Client: The target is a DUF1573 domain-containing protein from Candidatus Roizmanbacteria: MIKKDQSEDRSANFKIKNVGQKSLQLSNINSSCNCTFGQVVIDGKESEVFGMHNVSDFAGEVLPGKEVIIKVTYRPSIMPVYGVVEREVYVNTNDPENPKLVFKVKATVN

The starting antibody Fv is: VH: QVQLQESGPGLVKPSETLSLTCTVSGGSFSKVSFSWVRQPPGKGLEWIGYINTRDLDIYNPSLKSRLTISVDMSKSQFSLTLSSATAADTAVYYCARNGGSEGDIYLAYWGQGTLVTVSS VL: DIVMTQSPLSLPVTPGEPASISCRSSQSLLKSDGNNYLAWYLQKPGQSPQLLIYLASNRASGVPDRFSGSGSGTDFTLKISRVEAEDVGVYYCMQDFEFPLTFGQGTRLEIK

Structure prediction before any mutation:
């Protein structure tokens, strides 16, 4: 199960906990927009950024009972859309009930 | 070099499922991405959806509820199904591939297109 | 969704003369890497679209150097320095800054 742990600012951290008996595999991090990217945080160490045009062969593992953080960052463009915006980061898993996870960040741009 | 070919029925009855396959030859079929694009007769282009070869699929929100895109690595094919077809789905359907790598989203290689008519 | 607006929608041109097509996006296509995520396509009569320009200014392989792309942020231009008869067709801009990918409405270039 994935719980959203988000505020309405430019970055949000999402915790993924493996509550199953098998290793949870994460891959294929991508985003809805060039303005948005995801990172994996393990033991406080942030990975490189991944997104719409920075897709790589990321592969990660979450052992049973363990957890990792997906950090989602929205970086407005020079000429941003003003008001409330919602952006997404996608992560594939080997969990047949959650083959694609979607993490949403909401921001107010003034 | 890279060649894409659409195939499938040219006529679909209303309420039935529109189904197309794109066969890709030449070049690599791994670590690339694909799109479907359609064009109603006499009209402009509409992007339908995207898939990469690691099963990340992203759909146009206007079609998402009826749309499935999938990839078959063993046949070098990717496919489109659009359920509950209506006359508004009548269009030339193009398949396309990105220009270089999975992160390149612009559509460098296009199939010749296939007309699908949804007859009311 | 990013709305792409082209002008003019119809462009009659005398052979040998320059042509210019404008594309405006409803939000910036400029990423922090310095690239503008904007492509141009030509659809000749009876044919599939073909890529002309990617990342706003890069000419695709095999595209003649009389085609050039420029612009940044929200305003982009495709220029043809000297129009030839084979350039007839509909020109589309497309943004690949975010999903869904969206096209302009097209500019029909015709020889007058």
């Amino acid at each position: 199960m994935i719980k959203k742990d988000q505020s309405e600012d430019r970055s949000a951290n999402f915790k993924i906990k493996n509550v199953g008996q098998k290793s949870l595999q994460l891959s294929n991090i991508n985003s809805s927009c060039n303005c948005t990217f995801g990172q994996v945080v393990i033991d406080g160490k942030e990975s490189e950024v991944f997104g719409m045009h920075n897709v790589s062969d990321f592969a990660g593992e979450v052992l049973p009972g363990k957890e990792v953080i997906i950090k989602v960052t929205y970086r407005p463009s020079i000429m941003p859309v003003y008001g409330v915006v919602e952006r997404e980061v996608y992560v594939n898993t080997n969990d047949p009930e959650n083959p694609k996870l979607v993490f949403k960040v909401k921001a107010t741009v003034n | 070099q890279v060649q894409l070919q659409e195939s499938g029925p040219g006529l679909v009855k209303p309420s039935e499922t529109l189904s197309l396959t794109c066969t890709v030859s030449g070049g690599s079929f791994s670590k690339v991405s694909f799109s479907w694009v359609r064009q109603p007769p006499g009209k402009g282009l509409e992007w339908i959806g995207y898939i990469n070869t690691r099963d990340l699929d992203i759909y146009n929100p206007s079609l998402k509820s009826r749309l499935t895109i999938s990839v078959d690595m063993s046949k070098s094919q990717f496919s489109l199904t659009l359920s509950s077809a209506t006359a508004a789905d009548t269009a030339v359907y193009y398949c396309a591939r990105n220009g270089g790598s999975e992160g390149d989203i612009y559509l460098a290689y296009w199939g010749q297109g296939t007309l699908v008519t949804v007859s009311s | 969704d990013i709305v792409m607006t082209q002008s003019p929608l119809s462009l009659p041109v005398t052979p040998g003369e320059p042509a210019s097509i404008s594309c405006r996006s409803s939000q910036s296509l400029l990423k922090s890497d310095g690239n503008n995520y904007l492509a141009w396509y030509l659809q000749k009569p009876g044919q599939s679209p073909q890529l002309l320009i990617y990342l706003a200014s890069n000419r695709a392989s095999g595209v003649p150097d009389r085609f050039s792309g420029s612009g940044s942020g929200t305003d982009f231009t495709l220029k043809i320095s000297r129009v030839e008869a084979e350039d007839v067709g509909v020109y589309y801009c497309m943004q690949d800054f975010e999903f869904p990918l969206t096209f302009g409405q097209g500019t029909r270039l015709e020889i007058k």

Where is the site?

Consultant: Mostly on target loops, including Asn28, Asn30 to Cys35, Met52 to Asp57 and Ile78 to Val81, beside strand residues Arg87, Tyr90, Asn92 and Lys100. Numbering runs sequentially along each chain. All structures and binding changes here are computed, and none is confirmed by measurement.

Client: What does heavy-chain L56F do?

Consultant: Predicted binding is stronger. The start has no reliable placement, but now CDR-H2's Phe56 rests against target Asn30 and Tyr90. Its flat ring probably suits the neighbouring tyrosine. This becomes the template.

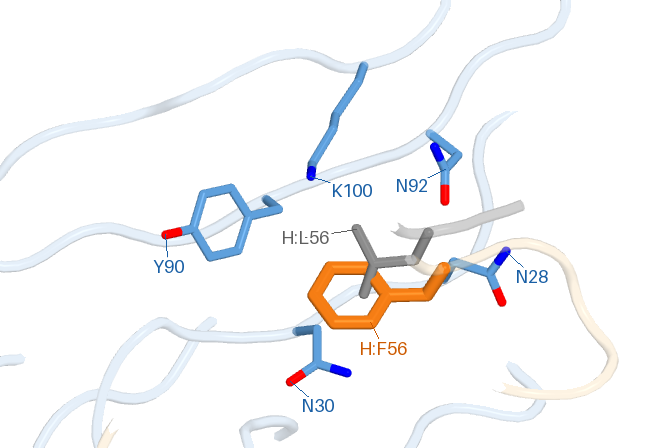
Heavy-chain L56F near target Asn30 and Tyr90, with old side chains gray, new ones orange and target residues blue. Only one of the repeated predictions is pictured each time, with dashes for its possible hydrogen bonds; the description keeps to bonds found in a majority of the models.

Client: And heavy-chain F56V with light-chain D96S?

Consultant: The modelled interaction gets much weaker, and the placement becomes uncertain. Previously Phe56 met target Asn30 and Tyr90, while CDR-L3's Asp96 touched and backbone-bonded target His53. Either shortened side chain could be responsible.

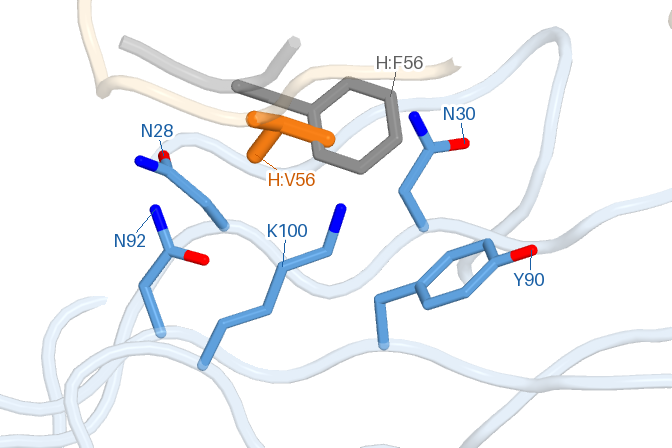
Heavy-chain F56V near target Asn30 and Tyr90.

Client: What about light-chain Y37I/F97L?

Consultant: That is expected to hurt. In CDR-L1, Tyr37 lay against target Asn34 and His53; isoleucine only grazes His53. In CDR-L3, Leu97 keeps the backbone bond to target Asn34 and reaches Met79, but loses Cys33 and Cys35. The rings may cover these loops better.

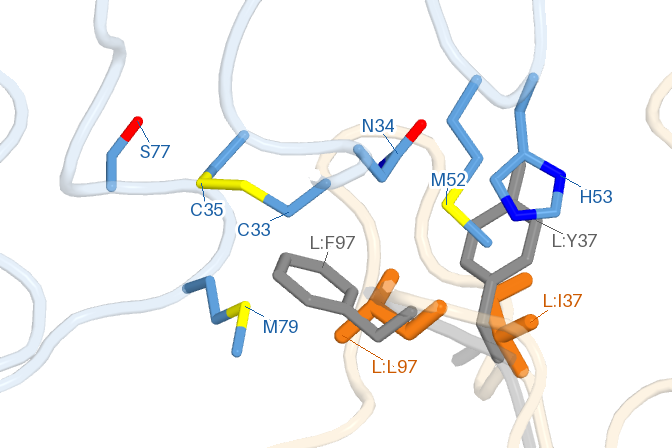
Light-chain Y37I/F97L near target Cys33, Asn34, Cys35 and His53.

Client: Heavy-chain F56L with light-chain K31F?

Consultant: Predicted binding is weaker, with no dependable placement. The pair removes both the ring beside target Tyr90 and the CDR-L1 lysine that hydrogen-bonded target Asn34 and Asn54. The template stands.

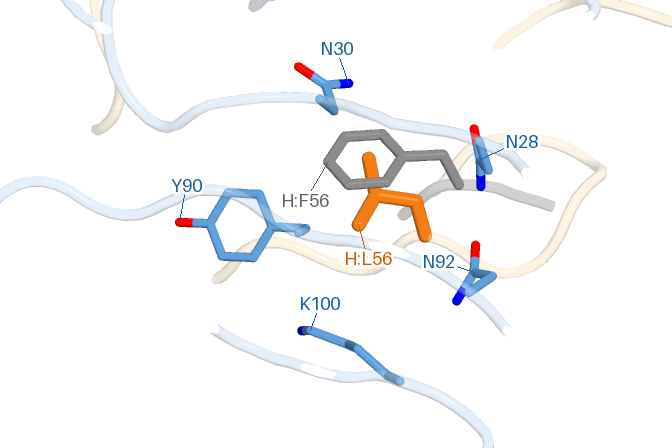
Heavy-chain F56L near target Asn30 and Tyr90.

Client: How does light-chain K31D/E98M fare?

Consultant: The predicted effect is positive, and both mutations join the template. Asp31 keeps a hydrogen bond to target Asn34, though not Asn54. CDR-L3's Met98 still touches target Cys33 but gives up glutamate's salt bridge to Arg87. A nonpolar neighbour may suit the cysteine, though neither mutation is isolated.

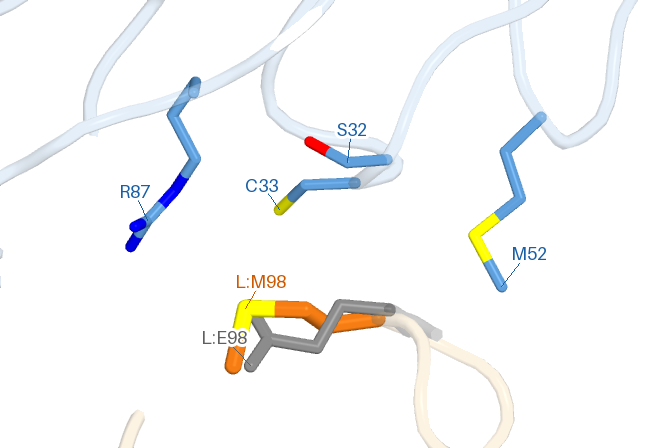
Light-chain E98M near target Cys33 and Arg87.

Client: Heavy-chain G103R with light-chain F97L?

Consultant: By the model, it is far less likely to bind. CDR-H3's Arg103 retains glycine's backbone bond to target His53 and adds side-chain contact. Leu97 again loses target Cys33 and Cys35, which may matter, although the arginine could also be costly.

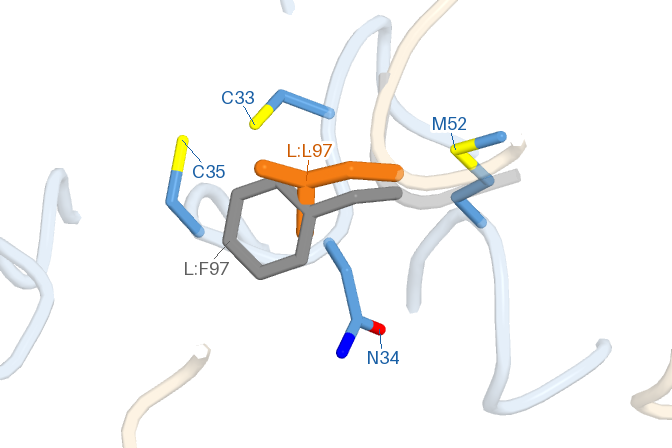
Light-chain F97L near target Cys33, Asn34 and Cys35.

Client: Heavy-chain F56H alone?

Consultant: Predicted binding is much weaker. In this template Phe56 touches target Asn30, Tyr90 and Lys100. Histidine keeps the latter two and hydrogen-bonds Asn30, while light-chain Asp31 loses its bond to target Asn34. I infer that position 56 prefers a larger, nonpolar ring.

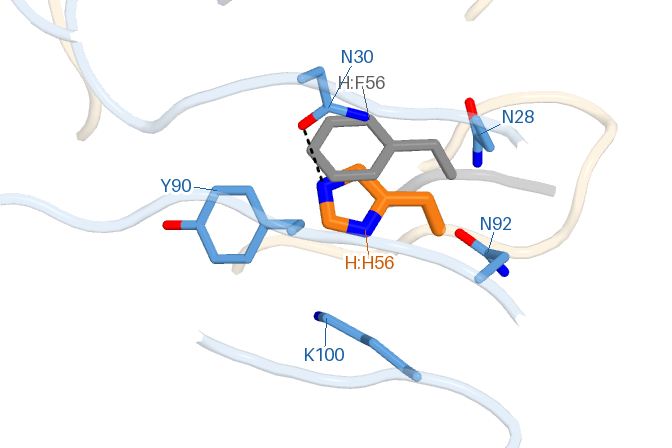
Heavy-chain F56H near target Asn30, Tyr90 and Lys100.

Client: And heavy-chain R54Q/F56Y?

Consultant: The predicted effect is strongly negative, leaving no trustworthy placement. CDR-H2's Arg54 had a backbone bond to target Asn28 and a salt bridge to target Asp57. Glutamine lacks that charge, and tyrosine brings a hydroxyl into Phe56's spot; either could hurt.

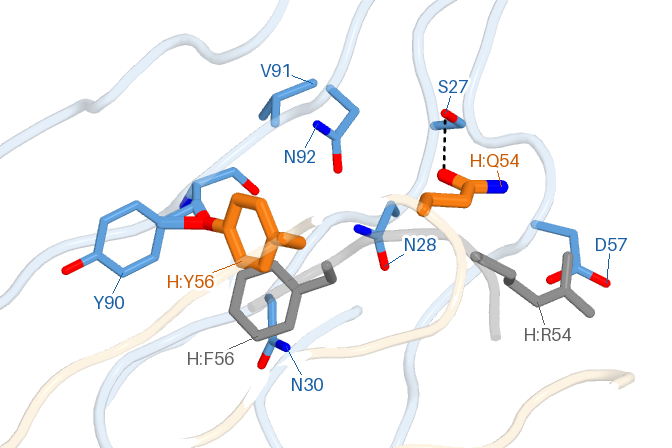
Heavy-chain R54Q/F56Y near target Asn28, Asn30, Asp57 and Tyr90.

Client: What does heavy-chain K31L change?

Consultant: Predicted binding is about the same, so the template stays. CDR-H1's Lys31 formed a salt bridge with target Asp57, whereas leucine makes no lasting contact. Heavy-chain Arg54 loses its bridge too, suggesting these charge pairs contribute little.

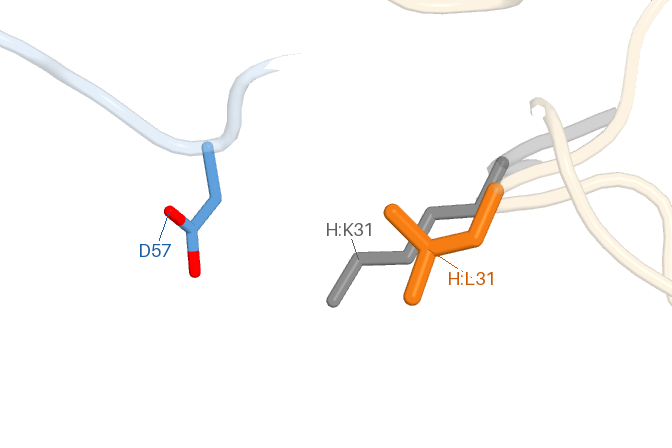
Heavy-chain K31L near target Asp57.

Client: Heavy-chain D55G with light-chain Y37N?

Consultant: The modelled interaction gets stronger, and both are carried forward. Asn37 trades tyrosine's contact with target Asn34 and His53 for a hydrogen bond to Asn34, a natural pairing of amides. CDR-H2's Gly55, like the aspartate, hardly meets the target, but heavy-chain Phe56 now reaches target Asn28 instead of Lys100. The credit cannot be divided.

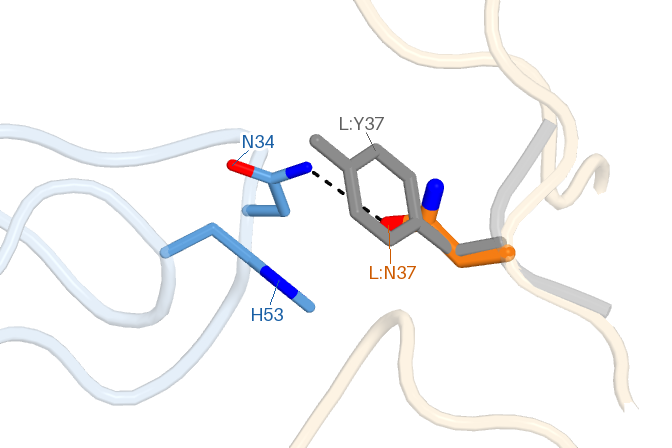
Light-chain Y37N near target Asn34 and His53.

Client: What about heavy-chain F56L/D57F?

Consultant: It is expected to hurt badly. Leu56 keeps target Asn30 and Tyr90 but loses Asn28, as does heavy-chain Arg54's backbone. Phe57 preserves aspartate's backbone bond to target Lys100, though without a negative charge near that lysine. Both may contribute.

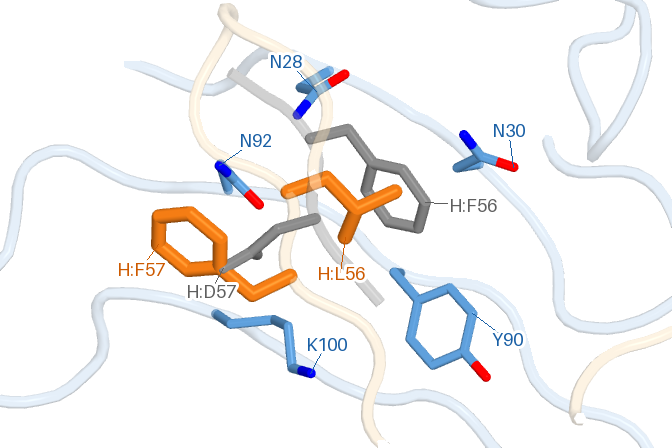
Heavy-chain F56L/D57F near target Asn28, Asn30, Tyr90 and Lys100.

Client: Heavy-chain G55Y?

Consultant: Predicted binding is weaker. Both residues merely brush target Asn28 and Asn92, so the contacts don't explain it. Perhaps the loop benefits from glycine's flexibility.

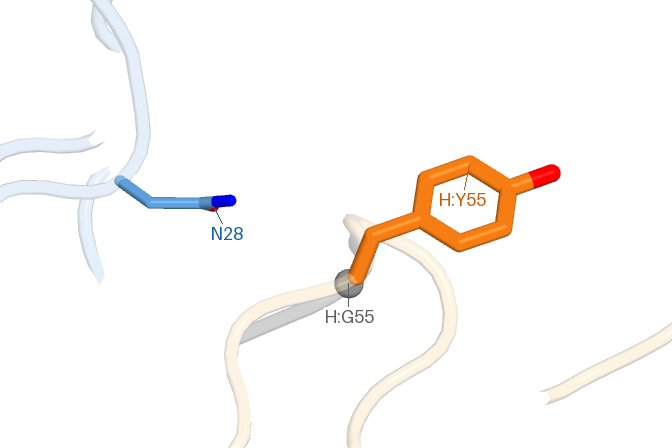
Heavy-chain G55Y near target Asn28.

Client: Heavy-chain I58T with light-chain F99W?

Consultant: The predicted effect is neutral, and neither is kept. CDR-H2's Thr58 loses isoleucine's contact with target Tyr90. CDR-L3's Trp99 retains phenylalanine's contacts with target Ser32 and Met52 and adds a hydrogen bond to the Ser31 backbone. These might cancel, or both be minor.

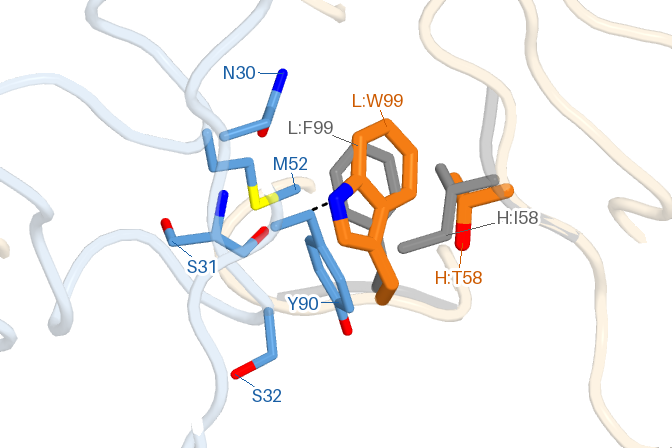
Heavy-chain I58T and light-chain F99W near target Ser31, Ser32, Met52 and Tyr90.

Client: And light-chain D96E?

Consultant: The modelled interaction is essentially unchanged, so Asp96 stays. Glutamate adds some contact with target His53, but the hydrogen bond there comes from the binder's backbone, which either acid supplies.

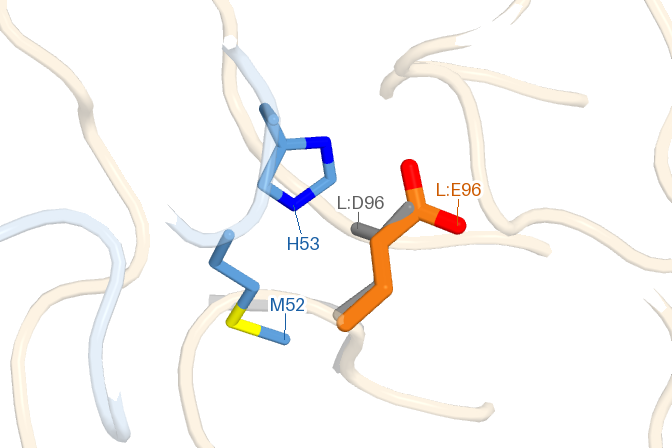
Light-chain D96E near target Met52 and His53.

Client: Heavy-chain F56L with light-chain D31Y?

Consultant: The model makes binding much less likely. Leu56 exchanges target Asn28 for Lys100. Tyr31 lies against target Asn34, Phe37 and Ile78 but forfeits aspartate's hydrogen bond to Asn34. Heavy-chain Glu102 also approaches target Asp57, a possible repulsion. No single cause is isolated.

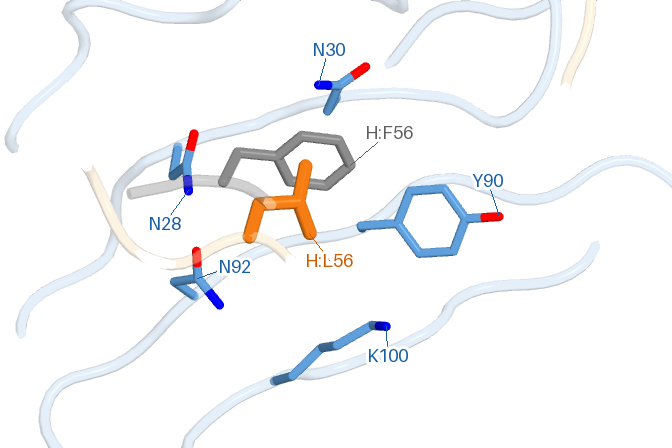
Heavy-chain F56L near target Asn28, Asn30, Tyr90 and Lys100.

Client: Which design is best overall?

Consultant: The template carrying heavy-chain D55G/L56F and light-chain K31D/Y37N/E98M. Its predicted binding is far stronger than the start's, with a confidently modelled interface: VH: QVQLQESGPGLVKPSETLSLTCTVSGGSFSKVSFSWVRQPPGKGLEWIGYINTRGFDIYNPSLKSRLTISVDMSKSQFSLTLSSATAADTAVYYCARNGGSEGDIYLAYWGQGTLVTVSS VL: DIVMTQSPLSLPVTPGEPASISCRSSQSLLDSDGNNNLAWYLQKPGQSPQLLIYLASNRASGVPDRFSGSGSGTDFTLKISRVEAEDVGVYYCMQDFMFPLTFGQGTRLEIK

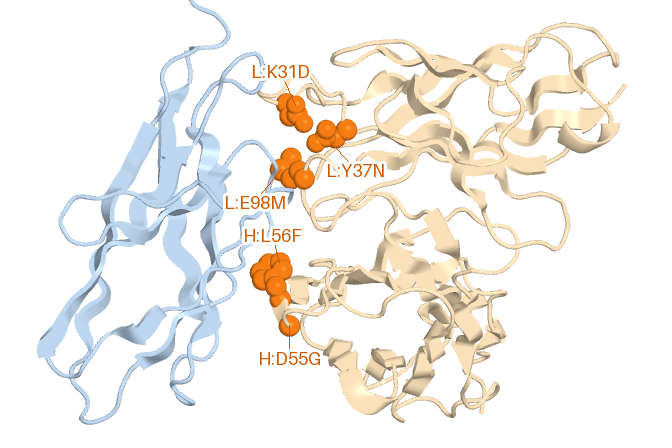
The final complex, target pale blue and binder pale orange, with side chains differing from the start as orange spheres.

Client: So what does this target want?

Consultant: Most clearly, the predictions favor phenylalanine at heavy-chain 56, against target Asn28, Asn30 and Tyr90; every candidate replacing it fares worse. Next door they prefer glycine to tyrosine at 55.

On less direct evidence, from paired mutations, they favor small polar light-chain residues, Asp31 and Asn37, bonding target Asn34, with nonpolar Phe97 and Met98 along target Cys33 to Cys35. Backbone hydrogen bonds complete the interface: heavy-chain 54, 57 and 103 to target Asn28, Lys100 and His53 respectively, and light-chain 96, 97 and 99 to His53, Asn34 and Ser32.

Avoid smaller or more polar residues at heavy-chain 56, and be wary of leucine at light-chain 97 or aromatics at light-chain 31. Salt bridges to target Asp57 and Arg87 appear dispensable, and extra contacts alone do not ensure stronger predicted binding.